# Substitutions in a minibinder against CutA1

The target is the bacterial divalent ion tolerance protein CutA1: MDTQTKYVKLEIFIPETHFSQLRNVLRAVGAGQSGNYDSCLAYSHVIGSWRPLEGASPYEGTIGELYEASELKVEVRVDESHLGETMAAIRAVHPYETPVIFTIPLLDENLENR

The starting binder has 64 residues: GELEEVVREFRRLRKQARPDDPRAQRYIRRFKERLARVEKDPDPDAALVVLKELLKQIVEALRQ

Modelled complex:
Amino acid sequence: MDTQTKYVKLEIFIPETHFSQLRNVLRAVGAGQSGNYDSCLAYSHVIGSWRPLEGASPYEGTIGELYEASELKVEVRVDESHLGETMAAIRAVHPYETPVIFTIPLLDENLENR
Amino acid sequence: GELEEVVREFRRLRKQARPDDPRAQRYIRRFKERLARVEKDPDPDAALVVLKELLKQIVEALRQ
């Protein structure tokens, strides 16, 4: 067999006010599904920090001033072949103009079989 | 309503896809799978977002 499921981990930073929408769209697109379980997420409270520079259109914050806000860091495993529609669905519900989303490759399951 | 319009657009796009176009057929299959679950989905708005994004992927696949 020349194909194998490849997985990535997404780390999605989002205001808590939009977490319900994010969780639901991740379930609907099939992210966080593992066997007979869906909605497999881990999330933690974090403080996001940024300083808007000239030319920015910040959702929150003032140009030139350091801004901090409470956010959630949401972690979810995604089948890489679903990454396109998953990212699109996240952006469709995310309130920020440029949301922070990290895509982290995971080791193949064949490398873990011994 | 809006779901009916999305389904109508899907039917139109599906007719344009060649049976031997694996990228388009993949997203068509995923659309069908998600549509089959929409009545049982606890969040119809989230389900609709996913269906709309899958339509965009089909359009992208057909334009290549």

The target site spans two helical stretches, one bearing N24, V25, R27, A28 and V29, the other G84, E85, A88, A89, A92 and V93, along with loop residues G30, D38, S81 and H82. All structures and effects on binding are computed, not measured.

Each design makes one substitution in the template, the best binder so far. The first template is the starting binder, which cannot be placed reliably on the target.

## A46Q

Binder A46, in helix 3, has no established contacts. What happens when it becomes glutamine?

The modelled interface deteriorates. This design also lacks a reliable placement, so contacts cannot explain the result.

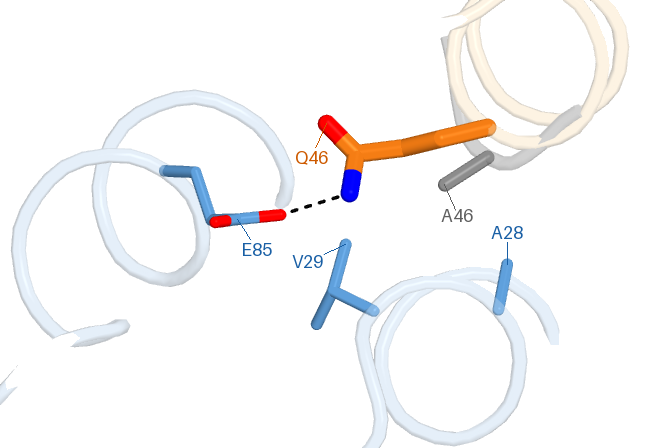
A46Q near target A28, V29 and E85, with the old binder overlaid on the new pose, the old side chain gray, the new one orange and target residues blue. Only one of the repeated predictions is pictured each time, with dashes for its possible hydrogen bonds; some don't hold up in repeat predictions, and the text doesn't count them.

## E53I

Binder E53, also in helix 3, likewise has no defined partners. How does isoleucine fare in its place?

The modelled interface improves greatly, and E53I enters the template. The binder now adopts a credible pose, with I53 against target E85, A88 and A89. A hydrophobic side chain probably suits the two alanines, whereas glutamate would bring a negative charge beside that of E85.

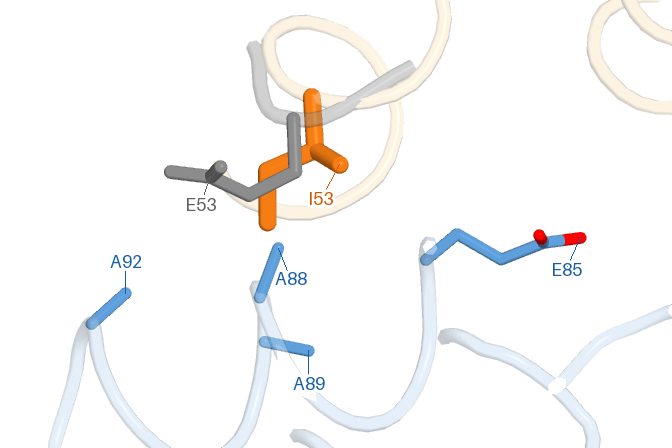
E53I with target E85, A88, A89 and A92.

## V50L

In helix 3, binder V50 rests on target A28 and V29. What does leucine, one carbon larger, do here?

It is predicted to weaken binding sharply. The binder no longer has a dependable pose, suggesting that this spot is too tight for leucine's longer reach.

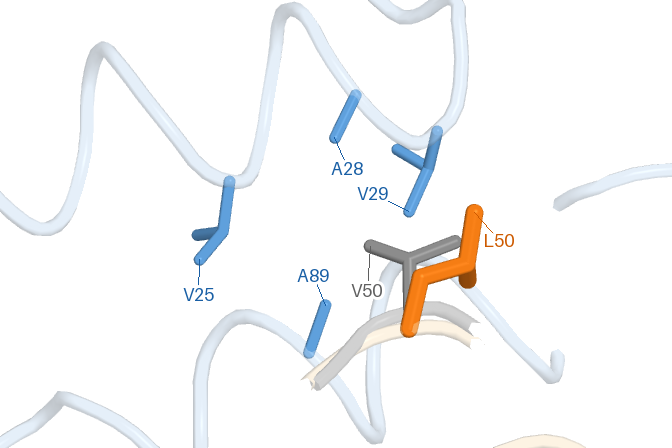
V50L with target V25, A28, V29 and A89.

## P44I

Binder P44, early in helix 3, makes no consistent contact with the target. Does changing it to isoleucine matter?

The substitution is predicted to diminish binding. I44 finds no lasting partner either. Elsewhere, binder R30 gains hydrogen bonds to target S81, while binder Q57 leaves target E85. Proline may help shape the start of the helix, so the effect could be indirect.

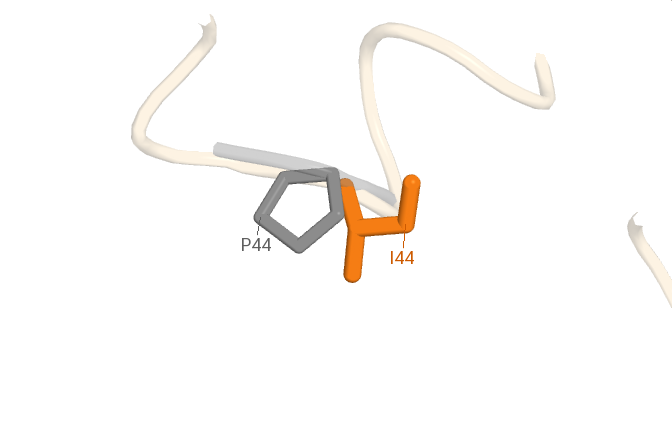
P44I, with no target residue near enough to show.

## R34F

Binder R34, in helix 2, lies against target V29. What follows from putting phenylalanine there?

The modelled interface deteriorates badly. F34 still lies against V29, so that contact does not explain the drop. Arginine's charge or flexibility may supply something the ring cannot.

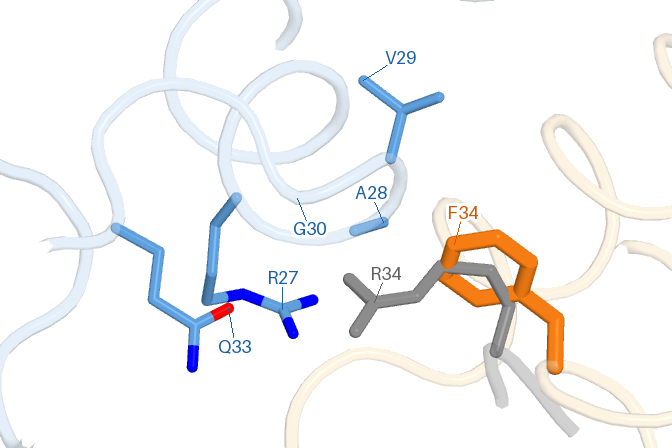
R34F with target R27, A28, V29, G30 and Q33.

## D41P

Binder loop residue D41 forms a salt bridge with target R27. How does a design with proline compare?

Predicted binding is much weaker, and no trustworthy pose remains. Losing the charge pair is a likely cause, and proline may also distort the loop.

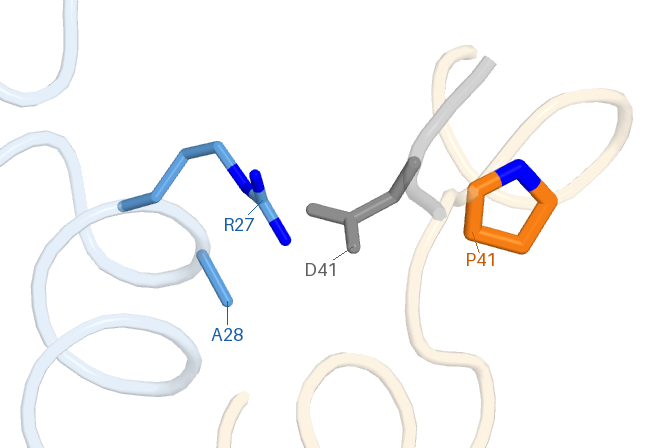
D41P with target R27 and A28.

## V49I

Binder V49, in helix 3, only grazes target V25 and A92. What is the effect of isoleucine?

It is predicted to strengthen binding, and the template becomes E53I+V49I. I49 brushes target V93 as well as V25 and A92. The contacts remain light, but the added carbon may fill spare room beside this hydrophobic patch.

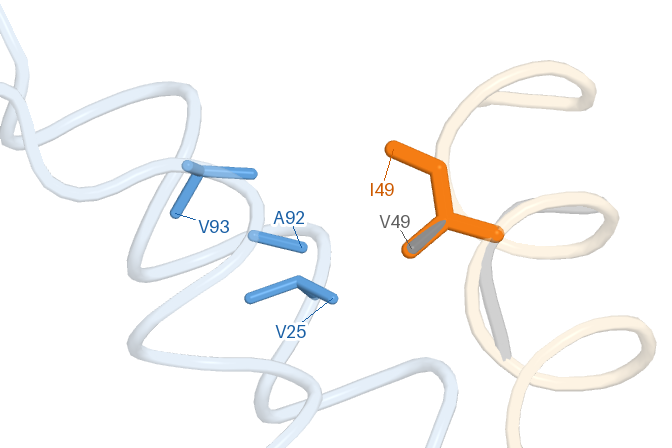
V49I with target V25, A92 and V93.

## A46L

In the current template, binder A46 sits against target N24. What if it becomes leucine?

This is predicted to diminish binding greatly. The binder loses its defined placement, plausibly because helix 3 passes too close to the target here to admit a bulky side chain.

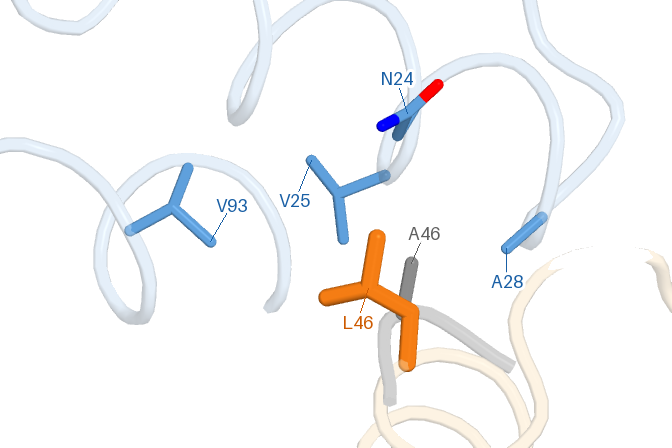
A46L with target N24, V25, A28 and V93.

## I53Q

Binder I53 contacts target E85, A88 and A89. How does glutamine, polar but uncharged, perform?

The modelled interface deteriorates markedly. Q53 meets A88, A89 and A92 but leaves E85. Binder I49 settles onto target V25, and binder R30 trades its hydrogen bond to the target V29 backbone for one to S81. Since glutamate and glutamine both trail isoleucine, this position seems to need hydrophobic character as well as the absence of negative charge.

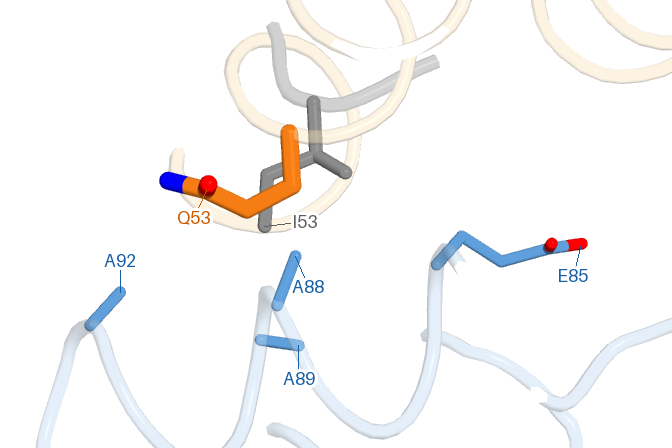
I53Q with target E85, A88, A89 and A92.

## R34Y

Binder R34 now hydrogen-bonds to the backbone of target A28 while resting on V29. What does tyrosine, a ring with a hydroxyl group, do in its place?

A large loss of binding is predicted. Y34 stays against target V29 and hydrogen-bonds to its backbone and to H82, but not to A28. Binder R30 shifts its hydrogen bonding from target V29 to S81, and binder A46 gains contact with target V25. Both aromatic substitutions fare poorly, which suggests a preference for arginine's flexible, charged side chain.

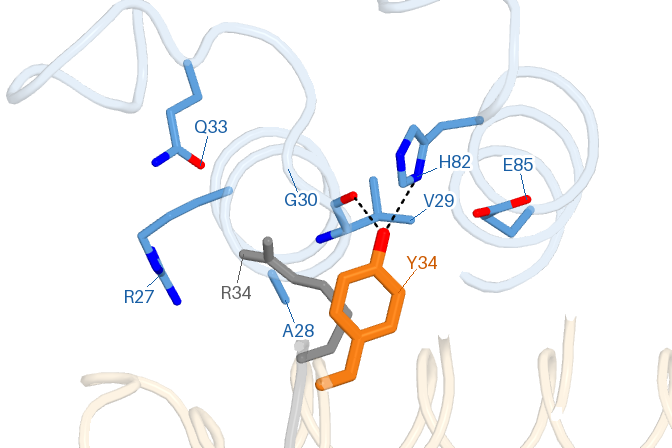
R34Y with target residues including A28, V29, H82 and E85.

## Q57F

Farther along helix 3, binder Q57 leans on target E85. What comes of replacing it with phenylalanine?

The substitution is predicted to boost binding, making the template E53I+V49I+Q57F. F57 covers target G84 as well as E85. Glycine has no side chain, so it probably leaves a flat stretch of helix on which the ring can lie.

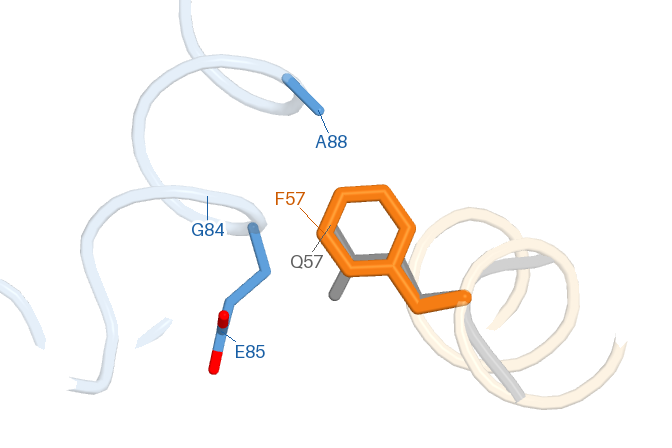
Q57F with target G84, E85 and A88.

## A47L

Binder A47, in helix 3, makes only glancing contact with target A28. How does the longer leucine compare?

The modelled interface deteriorates. L47 still only skims A28. Binder R30 gives up its hydrogen bond to target V29 and gains contacts with S81 and E85, while binder R26 loses its bond to the S81 backbone. The extra bulk may shift the binder without adding useful packing of its own.

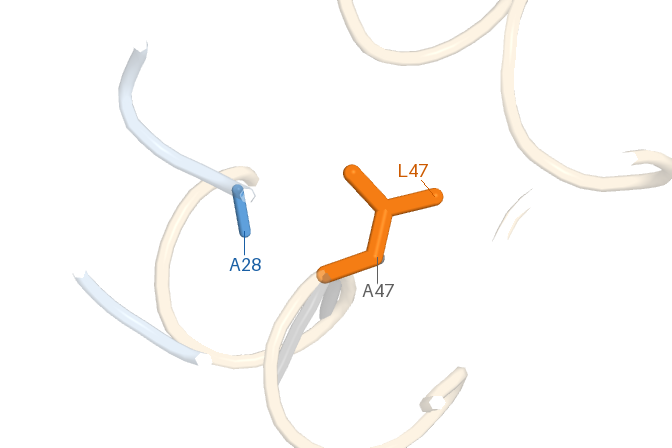
A47L with target A28.

## A46N

Binder A46 still rests on target N24. What happens with asparagine, a compact polar residue?

It is predicted to weaken binding substantially. N46 touches target N24 and V25, but binder R26 loses its hydrogen bond to the target S81 backbone. Glutamine, leucine and asparagine all trail alanine despite their different chemistry, pointing to size as the likely limit.

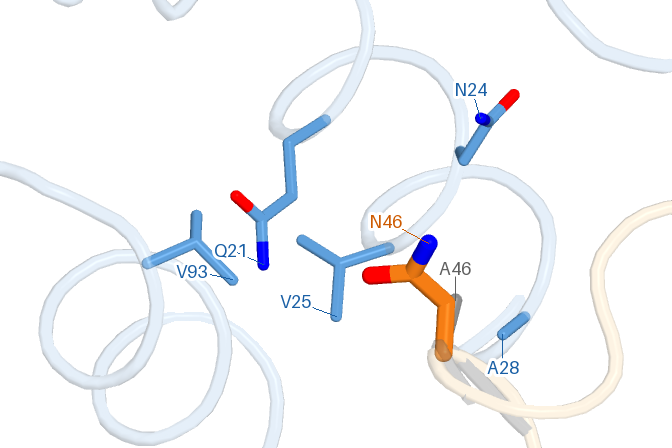
A46N with target Q21, N24, V25, A28 and V93.

## L54I

Binder L54, in helix 3, sits against target E85. Does its isomer isoleucine behave differently?

Predicted binding is essentially unchanged, and the template keeps leucine. I54 has only faint contact with E85, while binder A46 gains contact with target V25. These small shifts may offset each other.

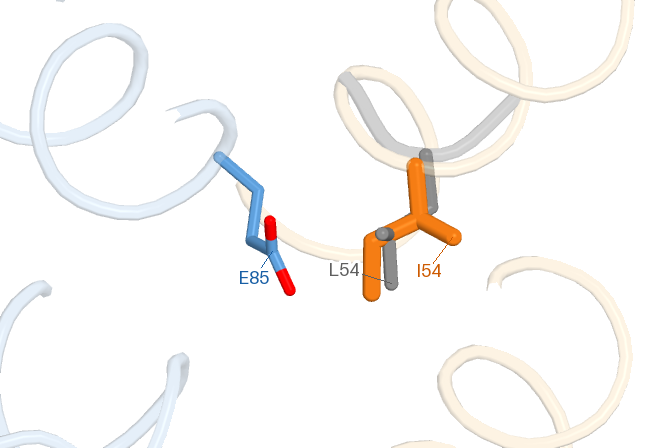
L54I with target E85.

## D41F

Binder D41 remains paired with target R27. What results when phenylalanine takes its place?

The modelled interface deteriorates severely. F41 has no persistent target contact. Binder R26 and R30 lose their bonds to the backbones of target S81 and V29, which bond instead to binder R30 and R34, respectively, and binder A46 reaches target V25. As with proline, the missing salt bridge is the simplest explanation.

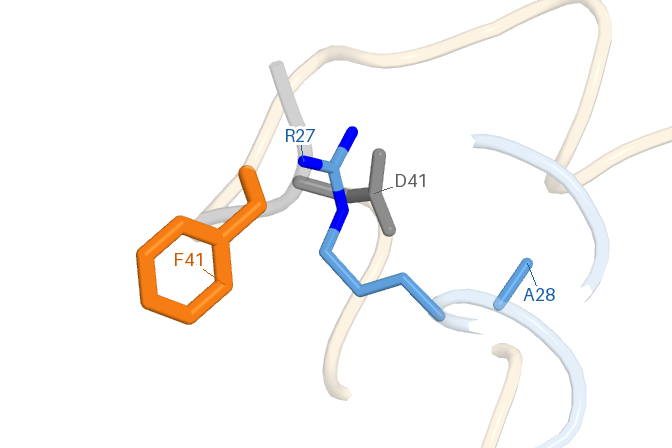
D41F with target R27 and A28.

## V50I

Binder V50 nestles against target A28 and V29. How does isoleucine, which keeps valine's branching near the backbone, fare?

This design is predicted to diminish binding. I50 retains both partners and binder A46 adds target V25, so the contacts offer no clear cause. Together with the leucine result, it suggests that even one extra carbon crowds this spot.

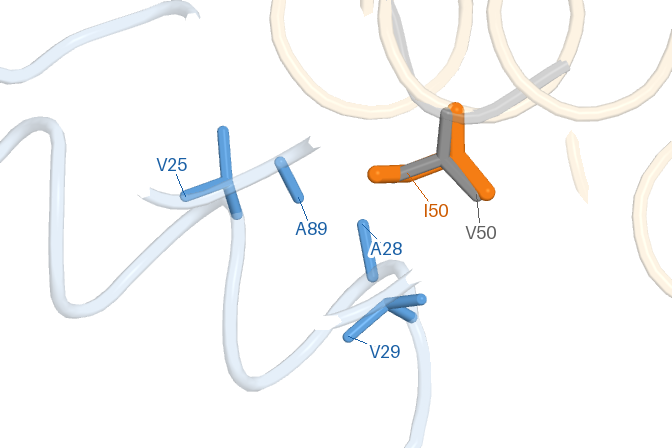
V50I with target V25, A28, V29 and A89.

## V50K

What if binder V50, on target A28 and V29, becomes the flexible, charged lysine instead?

Predicted binding weakens steeply, and the binder's placement becomes uncertain. Lysine probably combines excess length with the cost of burying a charge against nonpolar residues.

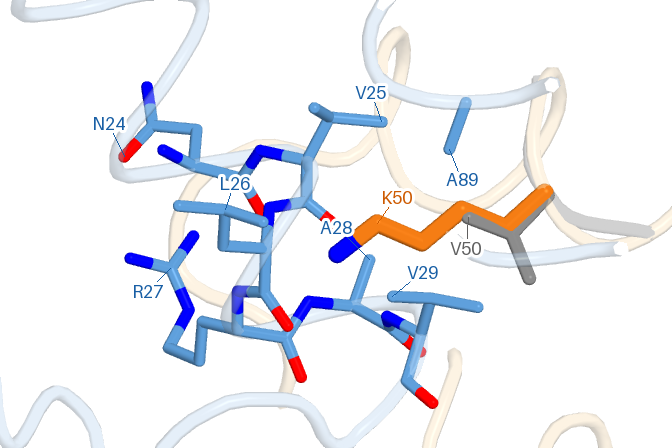
V50K overlaid on the template's pose, with target residues including V25, A28, V29 and A89.

## F57R

Binder F57 lies across target G84 and E85. What does arginine do beside that glutamate?

The modelled interface deteriorates greatly. R57 touches G84 and hydrogen-bonds to its backbone but forms no salt bridge with E85. Binder R26 and R30 also lose their bonds to the backbones of target S81 and V29. With glutamine also behind phenylalanine, this surface appears to suit a nonpolar ring better than a polar side chain.

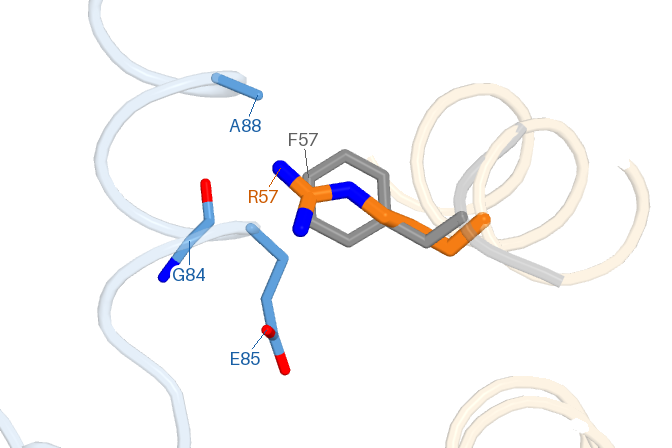
F57R with target G84, E85 and A88.

## E53I+V49I+Q57F

The best design overall carries these three substitutions: GELEEVVREFRRLRKQARPDDPRAQRYIRRFKERLARVEKDPDPDAALIVLKILLKFIVEALRQ

Its modelled interface is far better than that of the starting binder and is predicted with confidence.

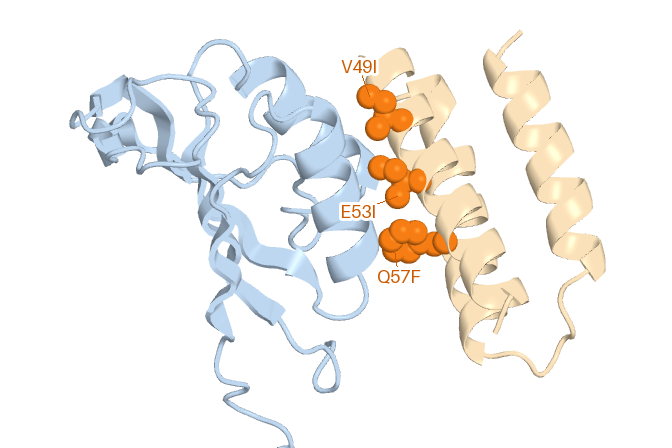
The final complex, with the target pale blue, the binder pale orange and the side chains of E53I+V49I+Q57F as orange spheres.

## What CutA1 wants from a binder

The predictions favor a closely fitted hydrophobic face on binder helix 3. The largest gain comes from isoleucine at 53, against target E85, A88 and A89. Phenylalanine at 57 adds coverage of target G84, and isoleucine at 49 reaches lightly toward target V25, A92 and V93. Smaller residues do best at binder 46 and 50: alanine against target N24, and valine against target A28 and V29. Binder position 54 accepts leucine or isoleucine.

Around this face, the predictions favor keeping binder D41 paired with target R27, and binder R34 bonded to the target A28 backbone. In the final model, binder R26 also engages target S81, binder R30 meets target V29 and H82 and forms a salt bridge with E85, and binder P42 and D43 touch target R27 and N24, respectively. No substitution tests those four binder positions.

The predictions argue against extra bulk at binder 46, 47 and 50, polar or charged residues at 53 and 57, aromatic rings at 34, and removal of the acid at 41. They also favor proline over isoleucine at 44, although neither holds a contact with the target.